A nanobody against Saprospirales ADP/GDP-polyphosphate phosphotransferase

The binder covers a mostly helical surface of the ADP/GDP-polyphosphate phosphotransferase from Saprospirales, where exposed hydrophobic side chains lie among charged ones and a few loop residues. All structures here are modeled, and every effect on binding is a prediction rather than a measurement.

Target sequence: MDNKFSDKELSLLSSSRGIEYLLMSSKPNFREVADQLIYEKQLIKLQAELIKAQNWVVEQEERVIVIVEGREFAGKGHAVRAFTDHLNPRSMRVVALQKPTPKERGQWYFKRYVQQLPERGEIAFFDRSWYNRAIVEPVNGFCTPDEYNRFMNEVNHFEEMLIGDGIRLLKFYLSISRDEQKRRIEAVRKNALRRWELTPVDLAALKLWDEYTRYKKAMFQRTNGKINPWIKIKADDMRQAHLTGIRRILKALPYK

Starting nanobody, the first template: ELQLVESGGGLVQAGGSLTVSCAASGFTISRYTMGWSRQAPGKERELVAMIKDDGSTKYADTVEGRFTISRDNAKNTLYLQMNSLKPEDTAMYYCVADRDPFGLYPGDESYYWGQGTQVTVSG

Backbone model:
Amino acid sequence: MDNKFSDKELSLLSSSRGIEYLLMSSKPNFREVADQLIYEKQLIKLQAELIKAQNWVVEQEERVIVIVEGREFAGKGHAVRAFTDHLNPRSMRVVALQKPTPKERGQWYFKRYVQQLPERGEIAFFDRSWYNRAIVEPVNGFCTPDEYNRFMNEVNHFEEMLIGDGIRLLKFYLSISRDEQKRRIEAVRKNALRRWELTPVDLAALKLWDEYTRYKKAMFQRTNGKINPWIKIKADDMRQAHLTGIRRILKALPYK
Amino acid sequence: ELQLVESGGGLVQAGGSLTVSCAASGFTISRYTMGWSRQAPGKERELVAMIKDDGSTKYADTVEGRFTISRDNAKNTLYLQMNSLKPEDTAMYYCVADRDPFGLYPGDESYYWGQGTQVTVSG
């Protein structure tokens, strides 16, 4: 065992949870297990503060939208789970829409998102959002150029109407490097259980990196306004991204 | 003292149903991707069902609509409900856990396998 661990780290490694992590590994990484356990302690403290923030949302009958966007493999779902894991499900929802049905494609683009807006006293967490038409749809040919241009011209007005009606809108973008996306894709491909989850969009994402970057830059340039800003989070370190994301939610809600 | 102990196998007539279970000790199954694999005589193991830590599931085409994977987190137990059984479902059924405890960064770790439970479907 490497002797560079602190007394706190050794105590964590010898805990029942630390022992479980080490036993599940055929080739233990003690540094990684220690770092995970430190993260978990930090996370639970912030999640306890999120519970207080949710109580404030309920008591004040606020309406809150938290959008989580990012590239394929940025960790959007894991971030939403970190945000919601201990919240009261009666006063929140997780919105993760699948691709639109043929019926939905014939409707006003925002309609299926409007149907998911929060009730009074509710926080709605969006794992992806109406911003699918800003990046993933035009990059992969899932919308026409006219549909893309209309969305880009309208989205600020849409968000301004929501904010003007008293909805609190938080827009997170999880930013990963190309090298980290490559590493995550390769890791999923090597996992016999998880490679079942790979889609054609996932497999194409690395090859389309420059296209995704172009649309991402256009999205920020046109939709990162004073009233509806993006909160950009570095997510090459997912544990730090989760902690930072929670701190930013807590900062935006005056629950104290 | 990690253990995965499968049980509930046996002889069943074609068209029948059977539930196999996998009791885990030494770790919390809800933190890991779990699965069921089977090995028929003379064949390689094949994954037939998977459940992720978020509860989402996936099935091999050969069993979809007939098999249901589930877990009881209070009992730390994984289940496979097998309906409309066919003779070709005859196999040793193994519970499997993904040995990457963080779920996002699979290393050079192998899967942790149980000893299996035999399911035999007579035609």

Each variant is compared with the template, meaning the best design so far.

In the D98S variant, mutated in CDR3, predicted recognition of the target is poorer. The template's D98 forms a salt bridge with target R194 and a hydrogen bond with target N191. Serine is shorter and uncharged, so losing the ion pair is a plausible cause, although the variant cannot be placed reliably on the target.

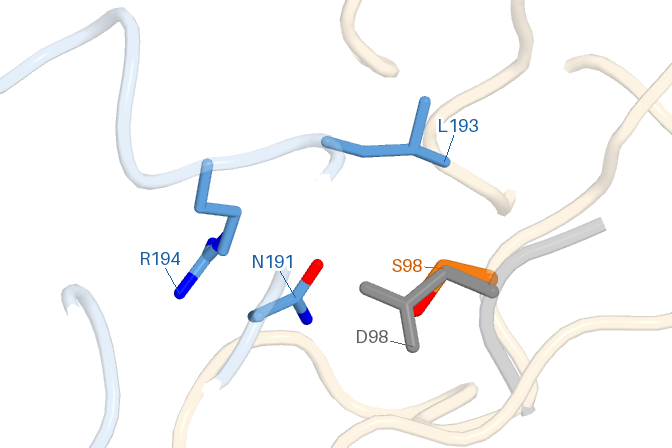
D98S with target N191, L193 and R194, showing the old side chain in gray, the new one in orange and target residues in blue. In every panel, a dashed line is a polar contact in that particular model; some don't hold up in repeat predictions, and the text doesn't count them.

F27L, in CDR1, is likely a setback. The phenylalanine rests against E20 and M24 on a target helix. The variant's binding geometry is uncertain, but leucine may cover that patch less well than a broad, flat ring.

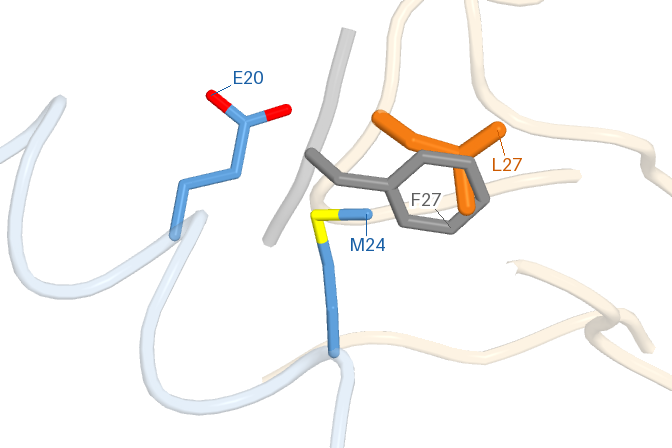
F27L beside target E20 and M24.

Introducing L104T into CDR3 increases the binder's predicted affinity. Leucine lies against target H78, whereas threonine finds no consistent partner, so the contacts do not explain the gain. A smaller, more polar residue may simply suit this part of the loop. L104T is carried into the template.

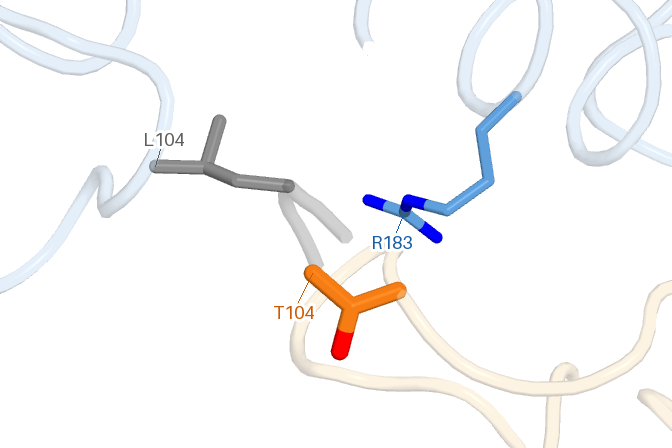
L104T near target R183, with the old binder laid onto the new pose.

In the T104Y variant, modeled recognition of the target is weaker. Where threonine has no lasting contact, tyrosine only grazes target E32. Binder Y111 gains packing and a hydrogen bond to the backbone of target L193, but these evidently do not compensate. Threonine outperforms both leucine and tyrosine, which suggests that bulk is unhelpful here, and it stays.

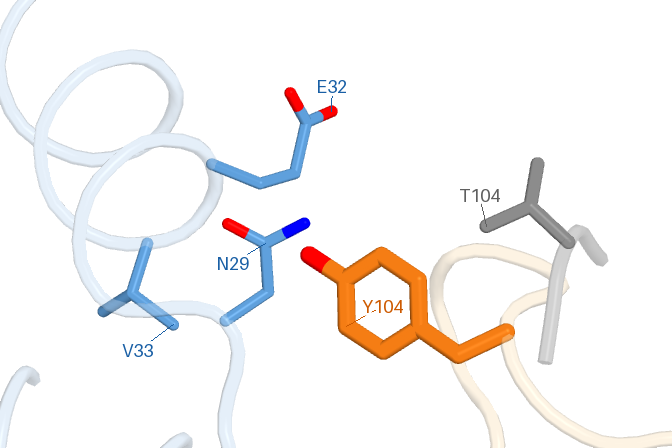
T104Y with target N29, E32 and V33, the old binder superimposed on the new pose.

D98R is likely a major setback. It replaces the aspartate that pairs with target R194 and N191 with a long, positive side chain, and no dependable model of the complex results. Repulsion from R194 is a reasonable inference. It fits the serine result too: removing the negative charge hurts, and reversing it hurts greatly.

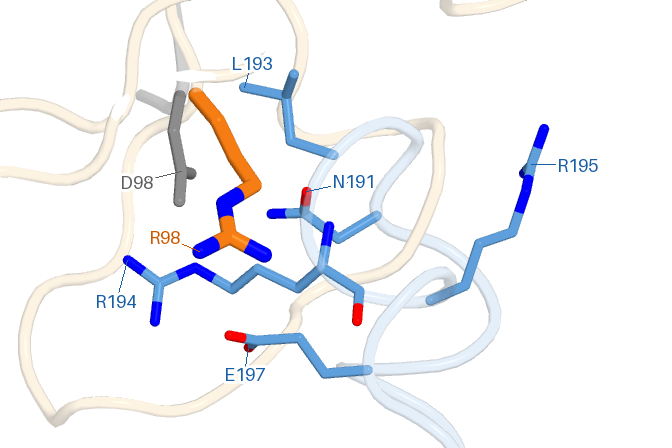
D98R laid onto the earlier design's pose, among target N191, L193, R194, R195 and E197.

Introducing G107L into CDR3 lowers the expected affinity. Glycine only brushes target A187, while leucine packs against it, so the added contact does not account for the loss. Glycine allows backbone angles that other residues resist, and the loop may need that freedom.

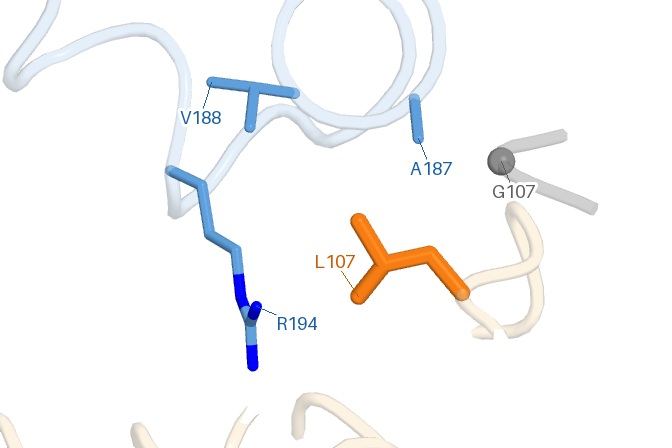
G107L with target A187, V188 and R194, the old binder laid onto the new pose.

In the E109D variant, also in CDR3, predicted recognition is essentially intact. Glutamate has no regular partner on the target, and the shorter aspartate makes only glancing contact with target K190, while binder F102 picks up packing against target E32. Exchanging one acid for another at the edge of the interface seems to matter little, and the template keeps E109.

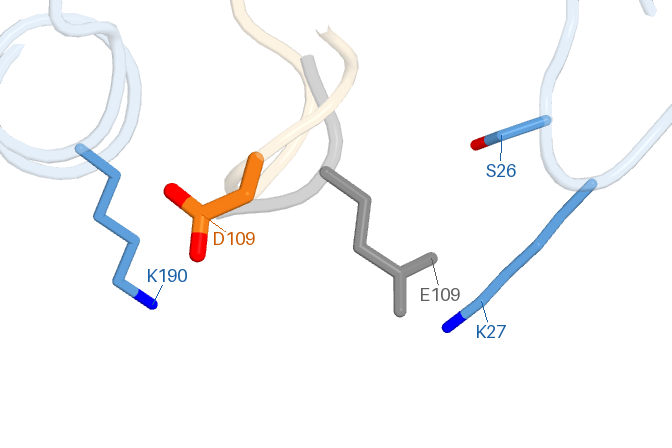
E109D near target S26, K27 and K190.

K58Y, in CDR2, is likely a large step backward. The lysine lies against target W196 and donates a hydrogen bond to its backbone, a double role suited to a flexible hydrocarbon chain tipped with an amine. A rigid tyrosine probably cannot do both, though the variant's placement is too uncertain to confirm this.

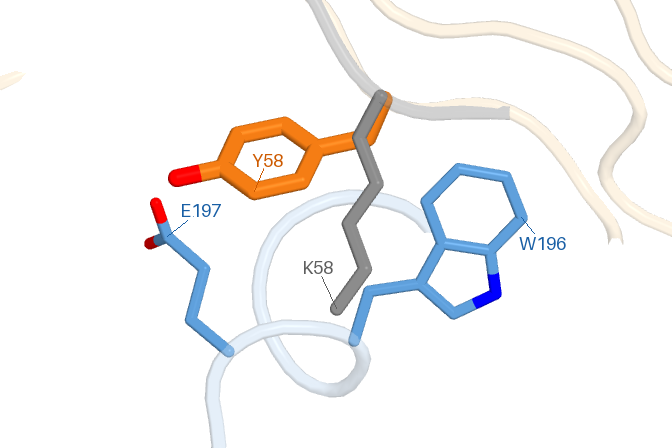
K58Y laid onto the earlier design's pose, beside target W196 and E197.

Introducing F102Y into CDR3 greatly increases the computed affinity. The template's phenylalanine packs against target Y21 and Q36. With tyrosine the binder shifts, and the ring occupies a different site among target L43, R81, A82 and D85, hydrogen bonding to Q47 and D85. That site appears to suit an aromatic ring with a polar tip.

The shift also rearranges other contacts. Binder L2 leaves target M24, and binder F27 leaves both E20 and M24. Binder R31 gains a salt bridge with target D85 and a backbone hydrogen bond to target R81, although this brings two positive side chains close together. The benefit may therefore come from the whole new arrangement. F102Y joins L104T in the template.

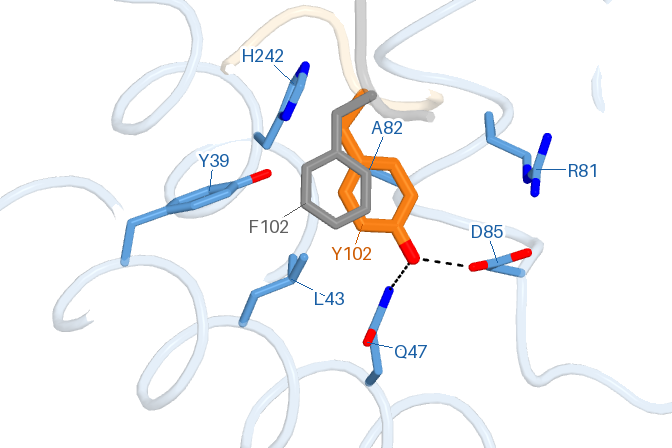
F102Y with target residues including L43, Q47, R81, A82 and D85, the old binder laid onto the new pose.

In the P106W variant, recognition of the target is predicted to decline. In the shifted template, this CDR3 proline nestles among target Y21, E32, V33 and Q36, the patch that F102 covers in the starting design. Tryptophan merely skims E32, suggesting that it is too large for the site or that the loop needs proline's rigidity. Binder Y105 gains contact with target Q36, but binder M50 and D100 lose their packing against target L193 and R194, respectively.

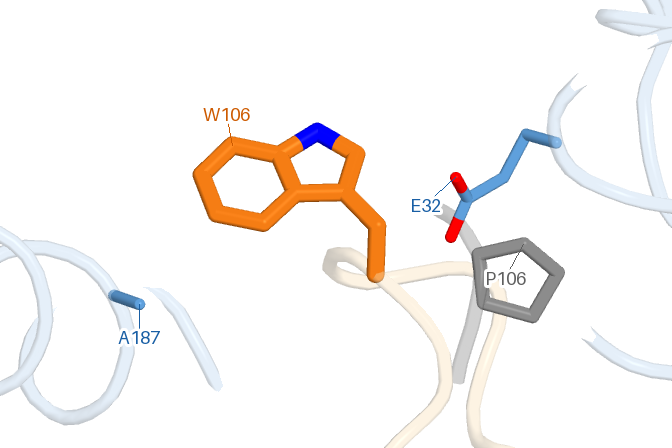
P106W with target E32 and A187, the old binder superimposed on the new pose.

Y102R is likely a change for the worse. Arginine forms a salt bridge with target D85 and a backbone hydrogen bond to target H78. However, it gives up tyrosine's contacts with target L43, Q47 and A82 and sets its charge beside target R81. The binder shifts again, with L2, F27 and T28 recovering contacts seen at the start and R31 losing its hold on target R81 and D85. Taken with the phenylalanine result, this suggests that the site favors ring and hydroxyl together.

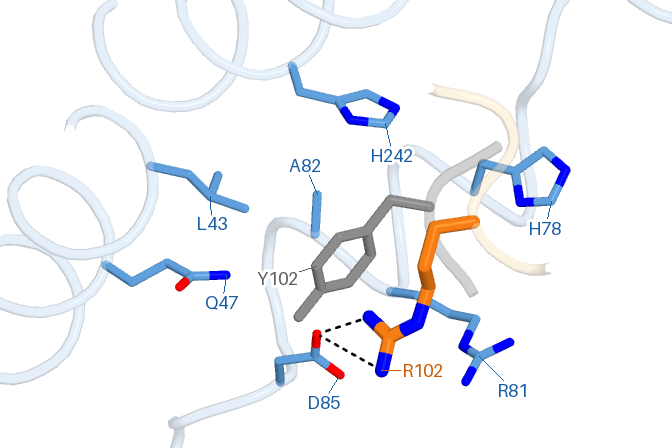
Y102R among target L43, Q47, H78, R81, A82, D85 and H242.

Introducing R99Y into CDR3 sharply reduces the predicted affinity. The template's arginine forms a salt bridge with target E20, despite the nearby positive charge of target R17. Tyrosine loses that bridge and scarcely reaches R17. The binder moves, and although D98 and D100 find new contacts, the hydrogen bonds from binder Y102 to target Q47 and from the D100 backbone to target R194 disappear, as does the packing of binder P101 against target R81. R99 may help hold the whole loop in position.

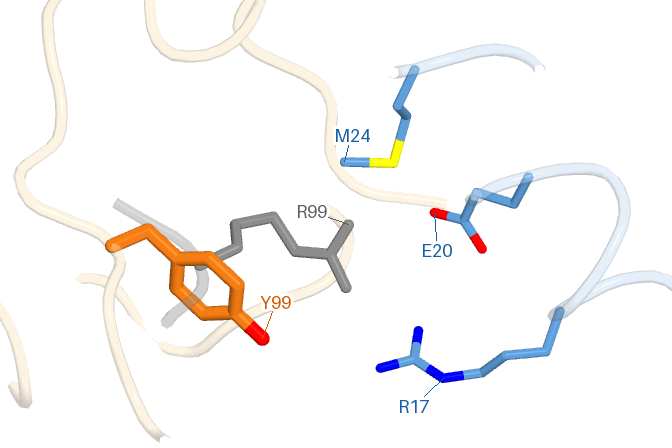
R99Y beside target R17, E20 and M24.

In the P101L variant, modeled recognition is about the same. This CDR3 proline rests against target R81 and makes a backbone hydrogen bond to target H78. Leucine keeps the packing without the hydrogen bond, so either nonpolar side chain seems adequate. The template retains proline.

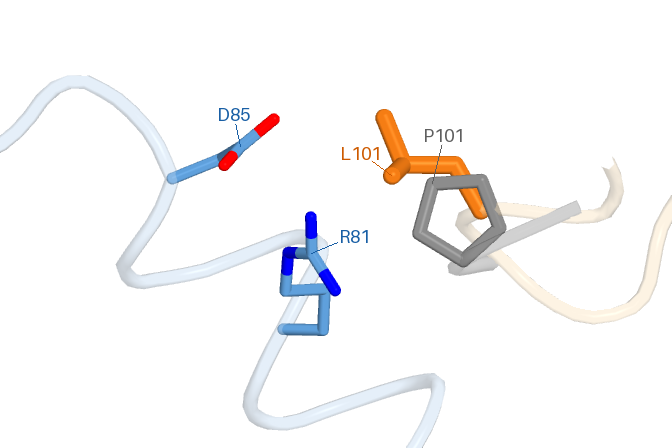
P101L with target R81 and D85.

Y111L, near the end of CDR3, is likely an improvement. Tyrosine lies against target N191 and A192 and hydrogen bonds to the A192 backbone. Leucine gives up that bond but extends the packing to target L193. Framework W113 of the binder also settles against A192, while binder D100 loses packing against target R194. A compact hydrophobic residue may fit this largely nonpolar patch more closely, and Y111L is kept.

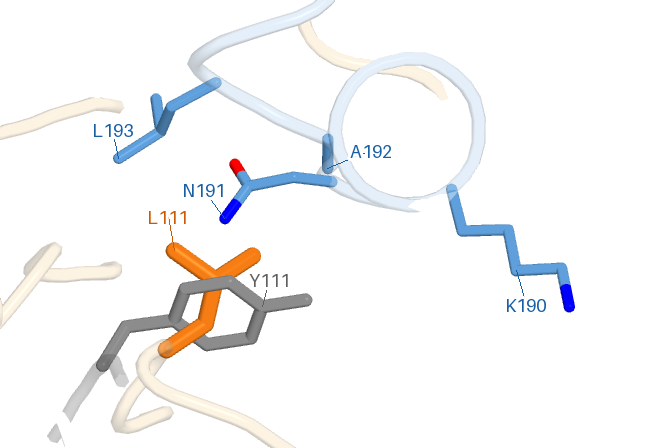
Y111L beside target K190, N191, A192 and L193.

The best design overall carries L104T, F102Y and Y111L. It is predicted to bind far better than the starting nanobody, and its interface is modeled with confidence.

Final sequence: ELQLVESGGGLVQAGGSLTVSCAASGFTISRYTMGWSRQAPGKERELVAMIKDDGSTKYADTVEGRFTISRDNAKNTLYLQMNSLKPEDTAMYYCVADRDPYGTYPGDESLYWGQGTQVTVSG

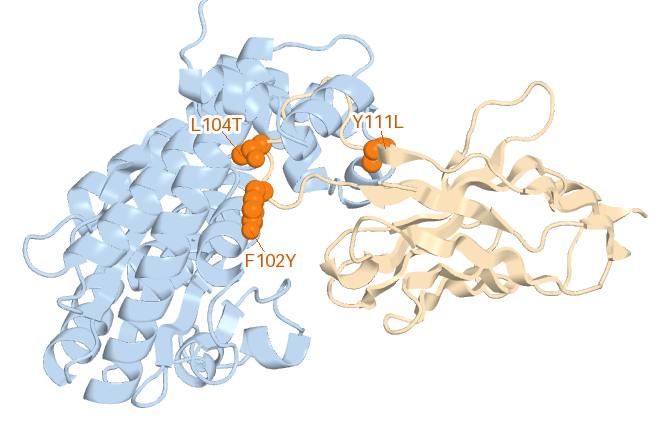
The final complex, with the target in pale blue, the binder in pale orange and the side chains changed by L104T, F102Y and Y111L as orange spheres.

The predictions favor a binder that holds two main regions of this target. At the helical site formed by target L43, R81, A82 and D85, they favor tyrosine at binder position 102, supported by salt bridges from binder R31 to D85 and from binder D53 to R81. Along target N191 to E197, they favor an acid at binder position 98 facing R194, lysine at 58 against W196, and leucine at 111 against A192 and L193. Binder L47 and M50 add hydrophobic cover there, though neither is tested by mutation.

Elsewhere in CDR3, the models prefer arginine at 99, proline at 106, glycine at 107 and a small polar residue at 104, where threonine in the final pose hydrogen bonds to target Q36 and packs against target Y39, M238 and R239. Binder positions 101 and 109 tolerate the mutations tried. The predictions argue against removing or reversing the charge at 98, replacing K58 or R99 with tyrosine, putting arginine at 102, and adding bulk at 104, 106 or 107.